Reshaping a minibinder for a histone methyltransferase

A tryptophan, with its broad double ring, stood out from a helix rich in aromatic residues at the edge of this binding site. The target was a protostome histone-lysine N-methyltransferase specific for H3 lysine-79, or possibly one domain of it. Every structure here was a computed model, and every binding outcome a prediction drawn from such models.

The target sequence: MIDEIEITSEDVFLDLGSGVGQVVLQMAAATPCKICLGVEKADVPSRYAEQMTASFKKWMGWYGKKYGEYKLLKGDFLTQEYREKITSASIVFVNNFAFGPTVDHSLKERFADLKDGARIVSSKSFCPLNFRITDRNLS

The starting 68-residue minibinder: SDEEEEALRFLLALYEKTRSLMEWDKAYVTTIDPDGIREVRSRSGSSSLFSRIVRATERFVRSLLRRR

Predicted structure:
Amino acid sequence: MIDEIEITSEDVFLDLGSGVGQVVLQMAAATPCKICLGVEKADVPSRYAEQMTASFKKWMGWYGKKYGEYKLLKGDFLTQEYREKITSASIVFVNNFAFGPTVDHSLKERFADLKDGARIVSSKSFCPLNFRITDRNLS
Amino acid sequence: SDEEEEALRFLLALYEKTRSLMEWDKAYVTTIDPDGIREVRSRSGSSSLFSRIVRATERFVRSLLRRR
């Protein structure tokens, strides 16, 4: 049976590099996720994210639309503070097309600790078979 | 009105980000399974999580454009 892309109230969505937060807000409005989180390091997008959430709440109330719980966080998702948020997510969204190898490697390390059944949606492959490399992969 | 102008600006911001997501040539969905890691290459418009986000955005924008 096809079970990909099923989103339930048990899912925790996380957007790494959420920018102004529109993906997070759309997920909260369109899905039953338990919570939708976004993490953005840059100051300017994070300031606009505050405006976006204020506008979102206003317009959803104005049009009588329901939405789920969400949080737009300012921070560096590669710090220890965010490690558990990453490993606790069941759906990770990341636009990694322009990431360099150091960031990709650091993300792969965190992704190795994701729960079984977690999904990662990305714009560039994380090299399909190597982010759980072990001694068995040695020559 | 001022309220309608704010709604249109909010819609434009959401729409612009949705277009950015649709400009991905392809999306990758990687599943963490007990037996290993499985990656599926997918385009927008399949039954992937990415295409669900895009469709949800379009429904939301349409809802706001109806304006009552």

That tryptophan was the target's Trp59, and at the outset the binder had no reliably modelled position on the target. Each mutant carried substitutions in the binder and was compared with the parent sequence, meaning the best design up to that point.

1. Lysine 17 was changed to arginine, and the predicted outcome for binding was essentially no change. This swapped one long, positive side chain for another in the binder's first helix. Neither version settled convincingly onto the target, and the parent sequence stayed.

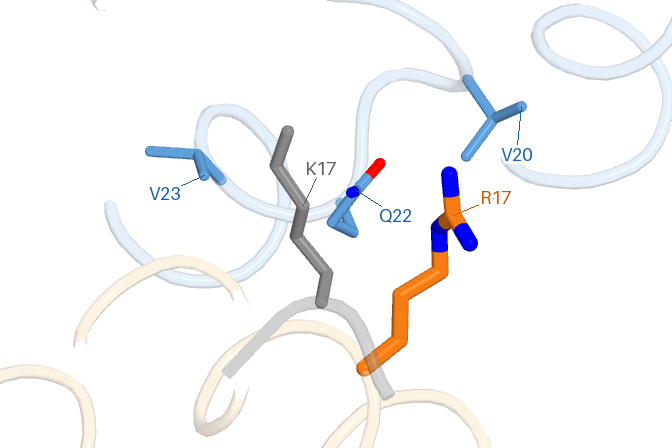
Binder lysine 17 (gray) to arginine (orange), with the target's Val20, Gln22 and Val23 in blue. Only one of the repeated predictions is pictured each time, with dashes for its possible hydrogen bonds; the text goes by what most predictions agree on, which may be fewer bonds.

2. If I had to sum up the prediction for serine 63 to arginine in a word, it'd be neutral. Adding a long, charged side chain to the second helix left the binder's placement as uncertain as before, so the serine remained.

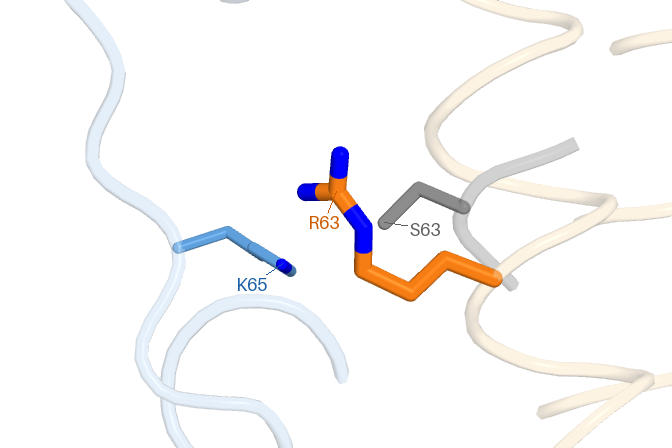
Binder serine 63 to arginine, shown with the target's Lys65.

3. Versus the parent sequence, lysine 17 to threonine with threonine 57 to phenylalanine was predicted to bind better. A well-defined complex appeared. Thr17, in the first helix, hydrogen bonded to the target's Gln22 and rested against Gln22 and Val23. Phe57, in the second helix, lay across the target's Val23, Gln26 and Met27. A short polar group and a large nonpolar ring plausibly suited this partly greasy target helix, though their contributions could not be separated. Both were carried forward.

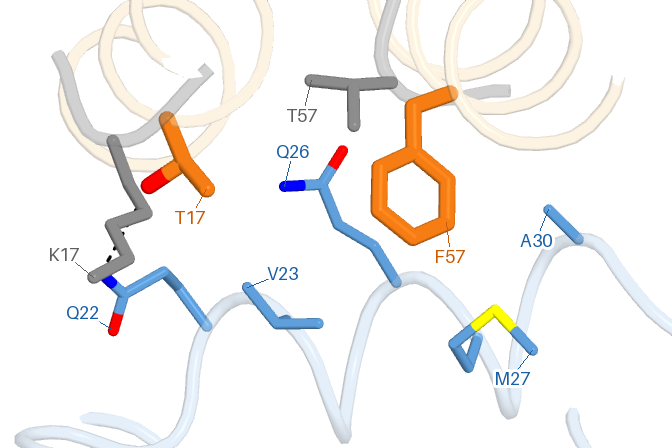
Binder lysine 17 to threonine and threonine 57 to phenylalanine, with the target's Gln22, Val23, Gln26, Met27 and Ala30.

4. The next mutant changed glutamate 3 to valine and isoleucine 53 to methionine, and predicted binding declined. Glu3, in the first helix, had only grazed the target's Lys58 and Trp59, while Ile53, in the second, had pressed against its Met27. The mutant could not be placed reliably. Losing a negative charge near a lysine, or trading a branched side chain for a floppier one, might have been responsible.

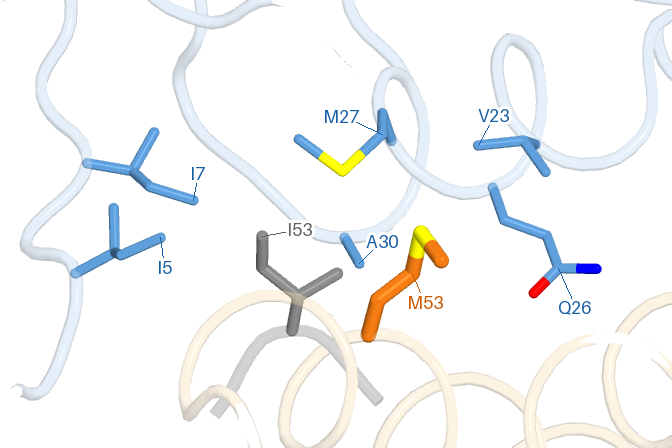
Binder isoleucine 53 to methionine, with target residues including Val23, Gln26 and Met27.

5. In a word, the prediction for isoleucine 32 to phenylalanine was worse. Ile32, on the binder's first strand, had nestled against the target's Leu114 and Ala118 and made backbone hydrogen bonds with Gly117 and Ala118. With the larger ring, the complex became uncertain. The contacts did not reveal why, and this parent sequence kept its isoleucine.

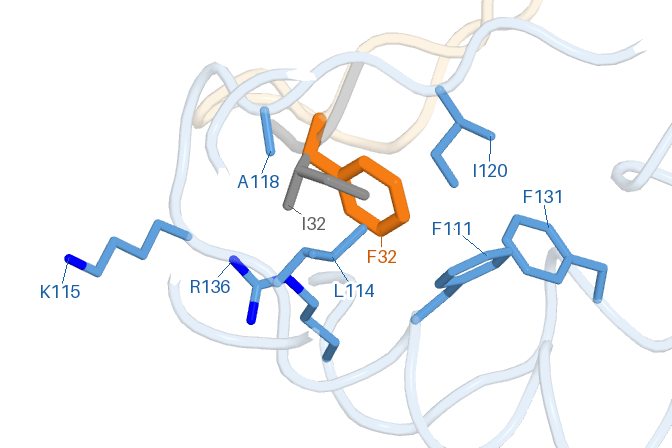
Binder isoleucine 32 to phenylalanine, with target residues including Phe111, Leu114, Ala118 and Ile120.

6. Against the parent sequence, glutamate 6 to valine with isoleucine 32 to leucine was expected to bind far worse. Glu6, in the first helix, had formed a salt bridge with the target's Lys58, hydrogen bonded to Ser55 and leaned on Trp59. Valine could supply neither polar interaction, and leucine altered the shape beside the target's Leu114. No dependable complex emerged, and either substitution could have been the cause.

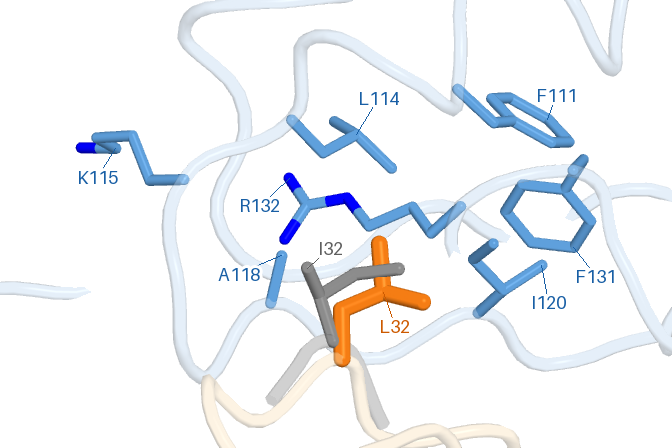
Binder isoleucine 32 to leucine, with target residues including Phe111, Leu114, Ala118 and Ile120.

7. Changing lysine 26 to serine and tyrosine 28 to leucine brought a steep decline in predicted binding. Lys26, in a loop, had only brushed the target's Ser122 and Ser123. Tyr28, on the first strand, had paired its backbone with the target's Ser122 and lain along Ser123, Lys124 and Ser125. The mutant had no settled position. Removing the tyrosine's flat ring seemed the likelier cause, though it was not tested alone here.

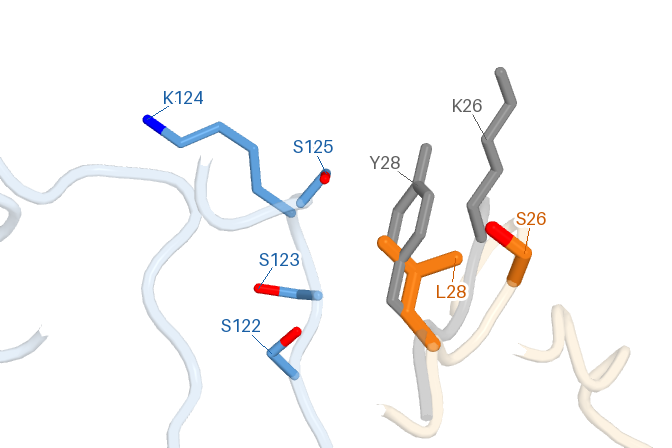
Binder tyrosine 28 to leucine and lysine 26 to serine, with the target's Ser122 through Ser125.

8. My one-word summary of the prediction for tyrosine 28 to phenylalanine with arginine 38 to glutamine would be worse. Phenylalanine kept the ring that had lain along the target's Ser123 to Ser125, and Arg38, on the second strand, had no consistent target partner. Even so, the binder's placement became doubtful. The tyrosine hydroxyl may have suited that polar loop, or the arginine may have helped indirectly.

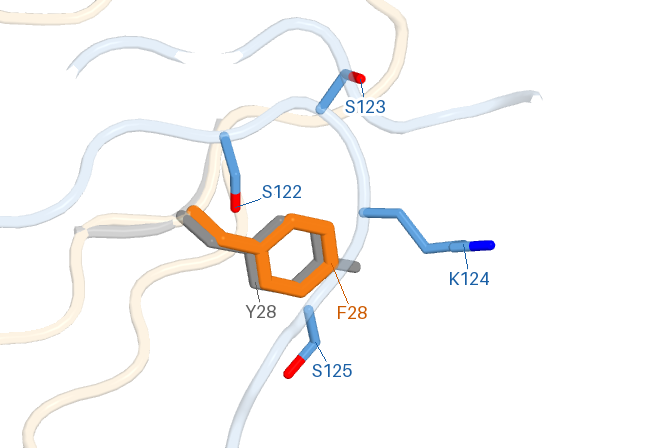
Binder tyrosine 28 to phenylalanine, with the target's Ser122 through Ser125.

9. Compared with the parent sequence, alanine 13 to phenylalanine with arginine 67 to serine was predicted to bind far better. In the first helix, Ala13 had scarcely reached the target's Met52, whereas Phe13 packed against it. In the second, Arg67 had lain on the target's Tyr63 and hydrogen bonded to its backbone, but also sat near the positive Lys65. Ser67 only skimmed both, and the binder's Phe60 gained contact with the target's Ala30. Filling a nonpolar gap and easing charge repulsion could each have helped. Both substitutions joined the parent sequence.

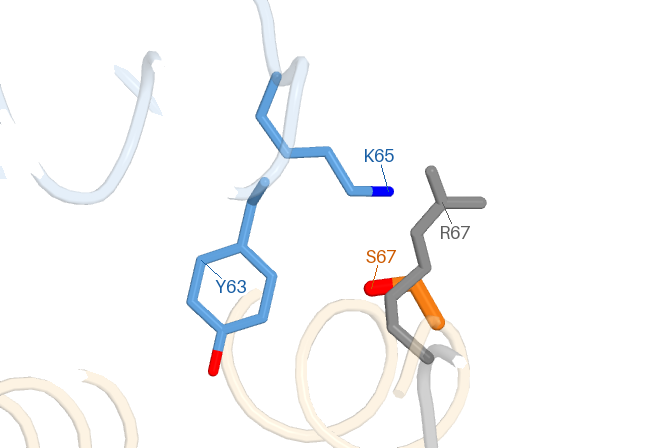
Binder arginine 67 to serine, with the target's Tyr63 and Lys65 and the old binder overlaid on the new pose.

10. Isoleucine 37 became proline and phenylalanine 57 became glutamine, and the outcome was a large drop in predicted binding. Pro37, on the second strand, still touched the target's Phe131, as isoleucine had. Gln57 kept contact with the target's Gln26 but lost the nonpolar Val23 and Met27. The binder shifted: its Val29 and Phe50 found the target's Ile5 and Phe93, respectively, but its Glu6 left Trp59 and its Phe10 left both Phe56 and Trp59. The missing ring was a plausible cause, although proline could also have distorted the strand.

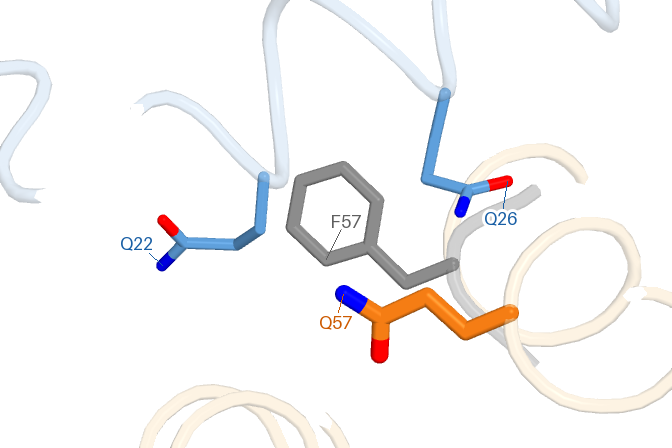
Binder phenylalanine 57 to glutamine, with the target's Gln22 and Gln26 and the old binder overlaid on the new pose.

11. Summed up briefly, the prediction for leucine 49 to isoleucine was much worse. From the second helix, Leu49 had fitted among the target's Ile5, Ile7, Ile91, Arg119 and Val121. Ile49 reached only Ile5 and Ile91. The two side chains are equal in size and similarly greasy, but isoleucine branches closer to the backbone, so this pocket apparently selected for shape.

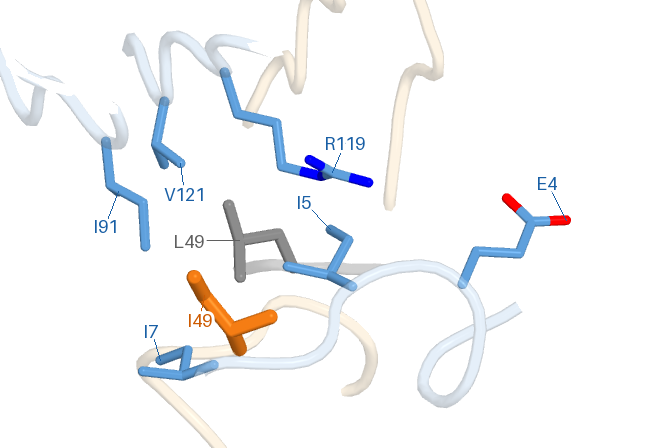
Binder leucine 49 to isoleucine, with the target's Glu4, Ile5, Ile7, Ile91, Arg119 and Val121.

12. Versus the parent sequence, leucine 14 to lysine with valine 29 to alanine had far weaker predicted binding. Leu14, in the first helix, had rested on the target's Gln26, while Val29, on the first strand, had made glancing contact with its Ile120 and Val121. The mutant lacked a credible position. Lysine may have pushed a charge into a snug space, or alanine may have left the strand poorly supported.

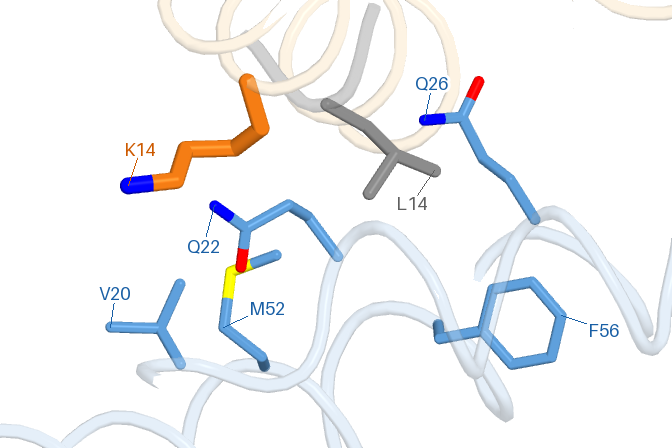
Binder leucine 14 to lysine, overlaid on the parent's pose, with target residues including Gln22, Gln26 and Phe56.

13. Two substitutions were made in the first helix, glutamate 6 to threonine and phenylalanine 10 to leucine, and predicted binding fell sharply. Glu6 had lain against the target's Trp59, and Phe10 against its Ser55, Phe56 and Trp59. With both side chains reduced, no trustworthy complex formed. This suggested that the aromatic patch needed broad coverage, without showing which loss mattered more.

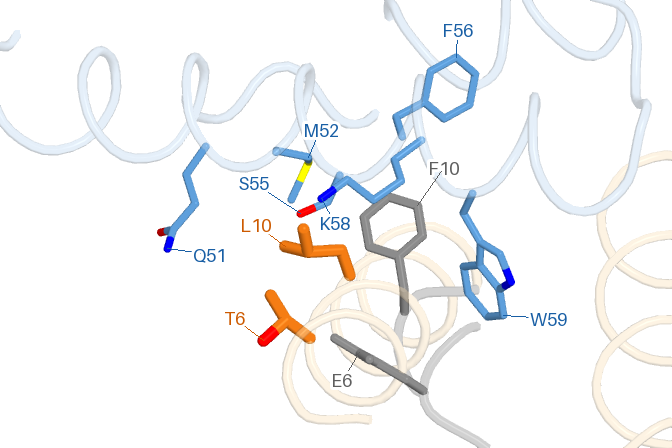
Binder phenylalanine 10 to leucine and glutamate 6 to threonine, with target residues including Ser55, Phe56, Lys58 and Trp59.

14. For isoleucine 32 to phenylalanine, tried again on the current parent sequence, my word for the prediction would be better. Phe32 kept the backbone bonds to the target's Gly117 and Ala118 and the packing on Leu114 and Ala118, and also reached Phe111 and Ile120. The binder's Thr18 lost a hydrogen bond to the target's Gln26, and its Thr30 stopped packing on Ile120. The same substitution had been predicted to hurt in mutant 5, before Phe13 and Ser67 arrived. Perhaps the ring could exploit this hydrophobic pocket only once the binder was better anchored elsewhere. It was carried forward.

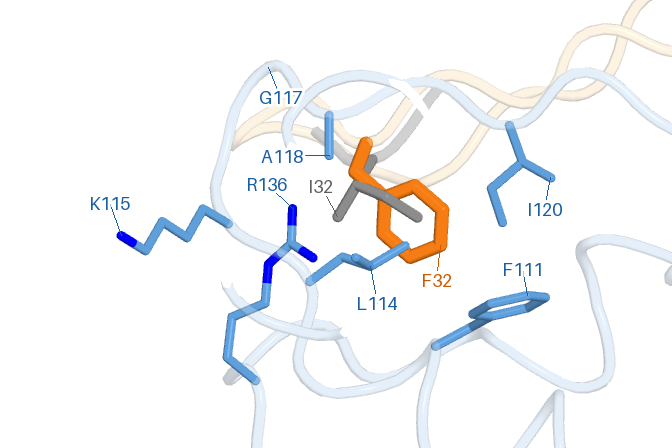
Binder isoleucine 32 to phenylalanine, with target residues including Phe111, Leu114, Gly117, Ala118 and Ile120.

15. Relative to the parent sequence, threonine 30 to isoleucine with serine 47 to proline was expected to bind much more weakly. Thr30, on the first strand, had shared a backbone hydrogen bond with the target's Ile120, and Ser47, in a loop, had lightly touched its Ile5. The mutant's position was unresolved. Isoleucine can make the same backbone bond, so the contacts offered little explanation, though added bulk or a stiffened loop might have interfered.

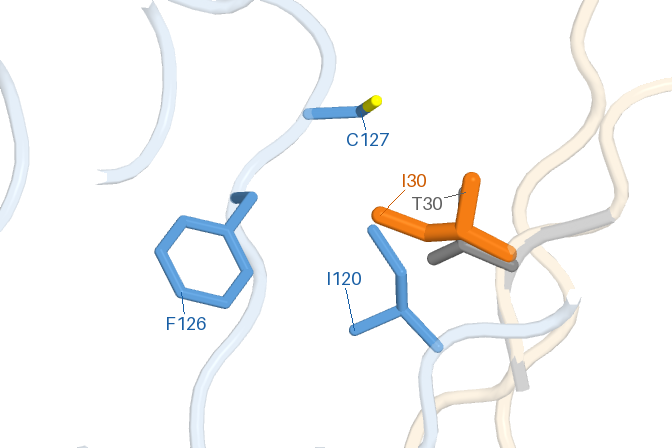
Binder threonine 30 to isoleucine, with the target's Ile120, Phe126 and Cys127.

16. Tyrosine 28 was changed to serine, and the result was a large decline in predicted binding. Ser28 preserved the backbone bond to the target's Ser122 and still touched Ser125, but no longer covered Ser123 or Lys124. The binder's Arg38 also lost a salt bridge to the target's Glu4, and its Glu39 and Arg52 came away from Ser125 and Ile7, respectively. Backbone pairing was apparently not enough without the tyrosine side chain.

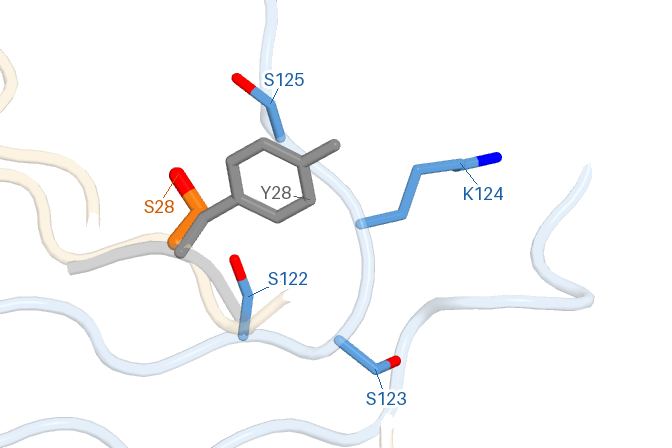
Binder tyrosine 28 to serine, with the target's Ser122 through Ser125.

17. Put briefly, the prediction for phenylalanine 32 to valine with leucine 49 to tyrosine was far worse. Phe32 had occupied the target's pocket around Phe111 and Leu114, while Leu49 had sat among its Ile5, Ile7, Arg119 and Val121. The mutant found no stable placement. Valine may have underfilled one pocket, tyrosine may have crowded the other, or both.

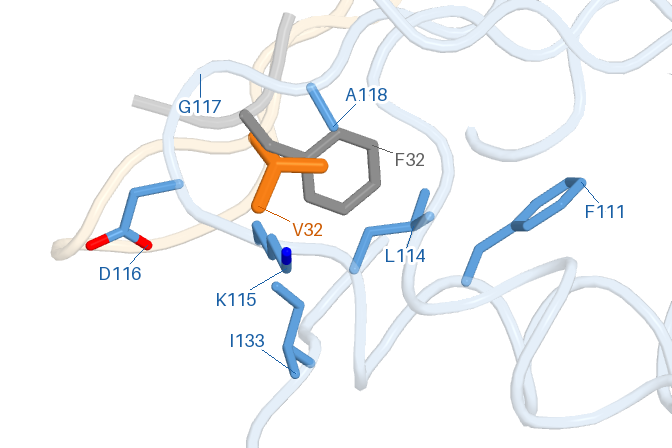
Binder phenylalanine 32 to valine, with target residues including Phe111, Leu114, Gly117 and Ala118.

18. Versus the parent sequence, lysine 26 to aspartate with aspartate 33 to glycine was predicted to bind better. Both were loop positions. Asp26, like the lysine, only grazed the target's Ser122 and Ser123. Asp33 had brushed the target's Arg136, and Gly33 added faint contact with Ile2 and Asp116. The binder's Glu39 and Arg52 gained packing on the target's Cys127 and Ile5, while its Pro34 and Leu64 lost packing on Asp116 and Met60. These small shifts did not clearly explain the gain, though glycine may have relaxed the turn. Both substitutions were kept.

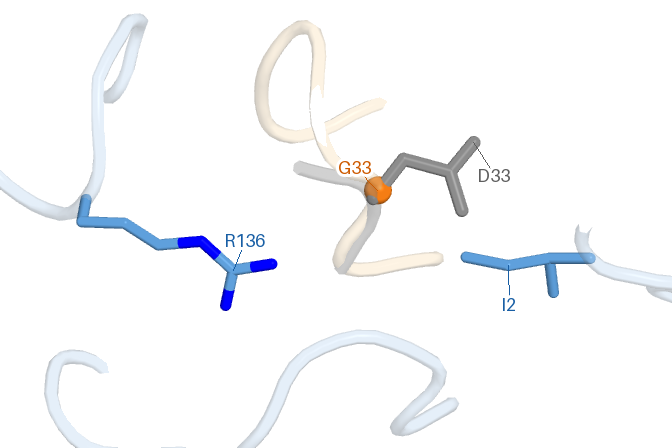
Binder aspartate 33 to glycine, with the target's Ile2 and Arg136.

Mutant 18 was the best design overall, with a confidently modelled interface and far better predicted binding than the start. It carried Phe13, Thr17, Asp26, Phe32, Gly33, Phe57 and Ser67.

Its sequence: SDEEEEALRFLLFLYETTRSLMEWDDAYVTTFGPDGIREVRSRSGSSSLFSRIVRAFERFVRSLLRSR

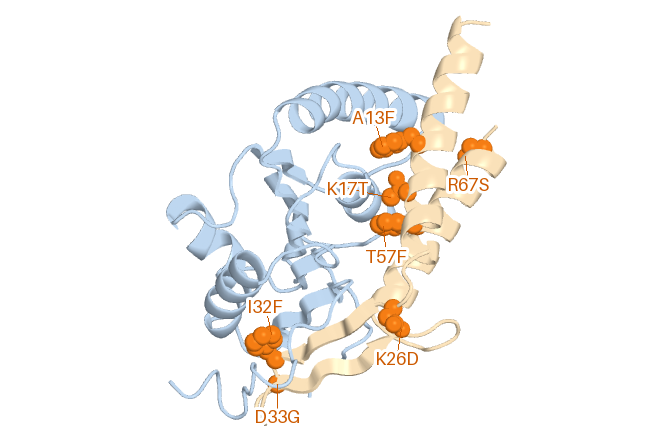
The final complex, with the target in pale blue, the binder in pale orange and side chains that differ from the start as orange spheres.

So what did this target want? Along its helices, the predictions favored broad nonpolar side chains: binder Phe10 on the target's Phe56 and Trp59, Phe13 on Met52, Phe57 on Val23 and Met27, and Phe60 on Ala30, with Leu14 and Ile53 filling in. Polar residues complemented them, with the binder's Glu3 and Glu6 pairing with the target's Lys58 and a short Thr17 beside its Gln22.

Along the target's strand from Gly117 to Ser122, the predictions favored backbone pairing through binder positions 28, 30 and 32, backed by well-fitted side chains. The clearest evidence, from single substitutions, supported tyrosine at 28 over the target's polar loop, leucine at 49 in the pocket by its Ile7 and Val121, and phenylalanine at 32 beside its Phe111, the last only in an already improved binder.

The predictions argued against shrinking Tyr28 or changing the branching of Leu49. More tentatively, since these substitutions came in pairs, they disfavored trimming the binder's cover over the target's Trp59, putting polar side chains at binder positions 14 or 57, introducing prolines at 37 or 47, and leaving a positive charge near the target's Lys65.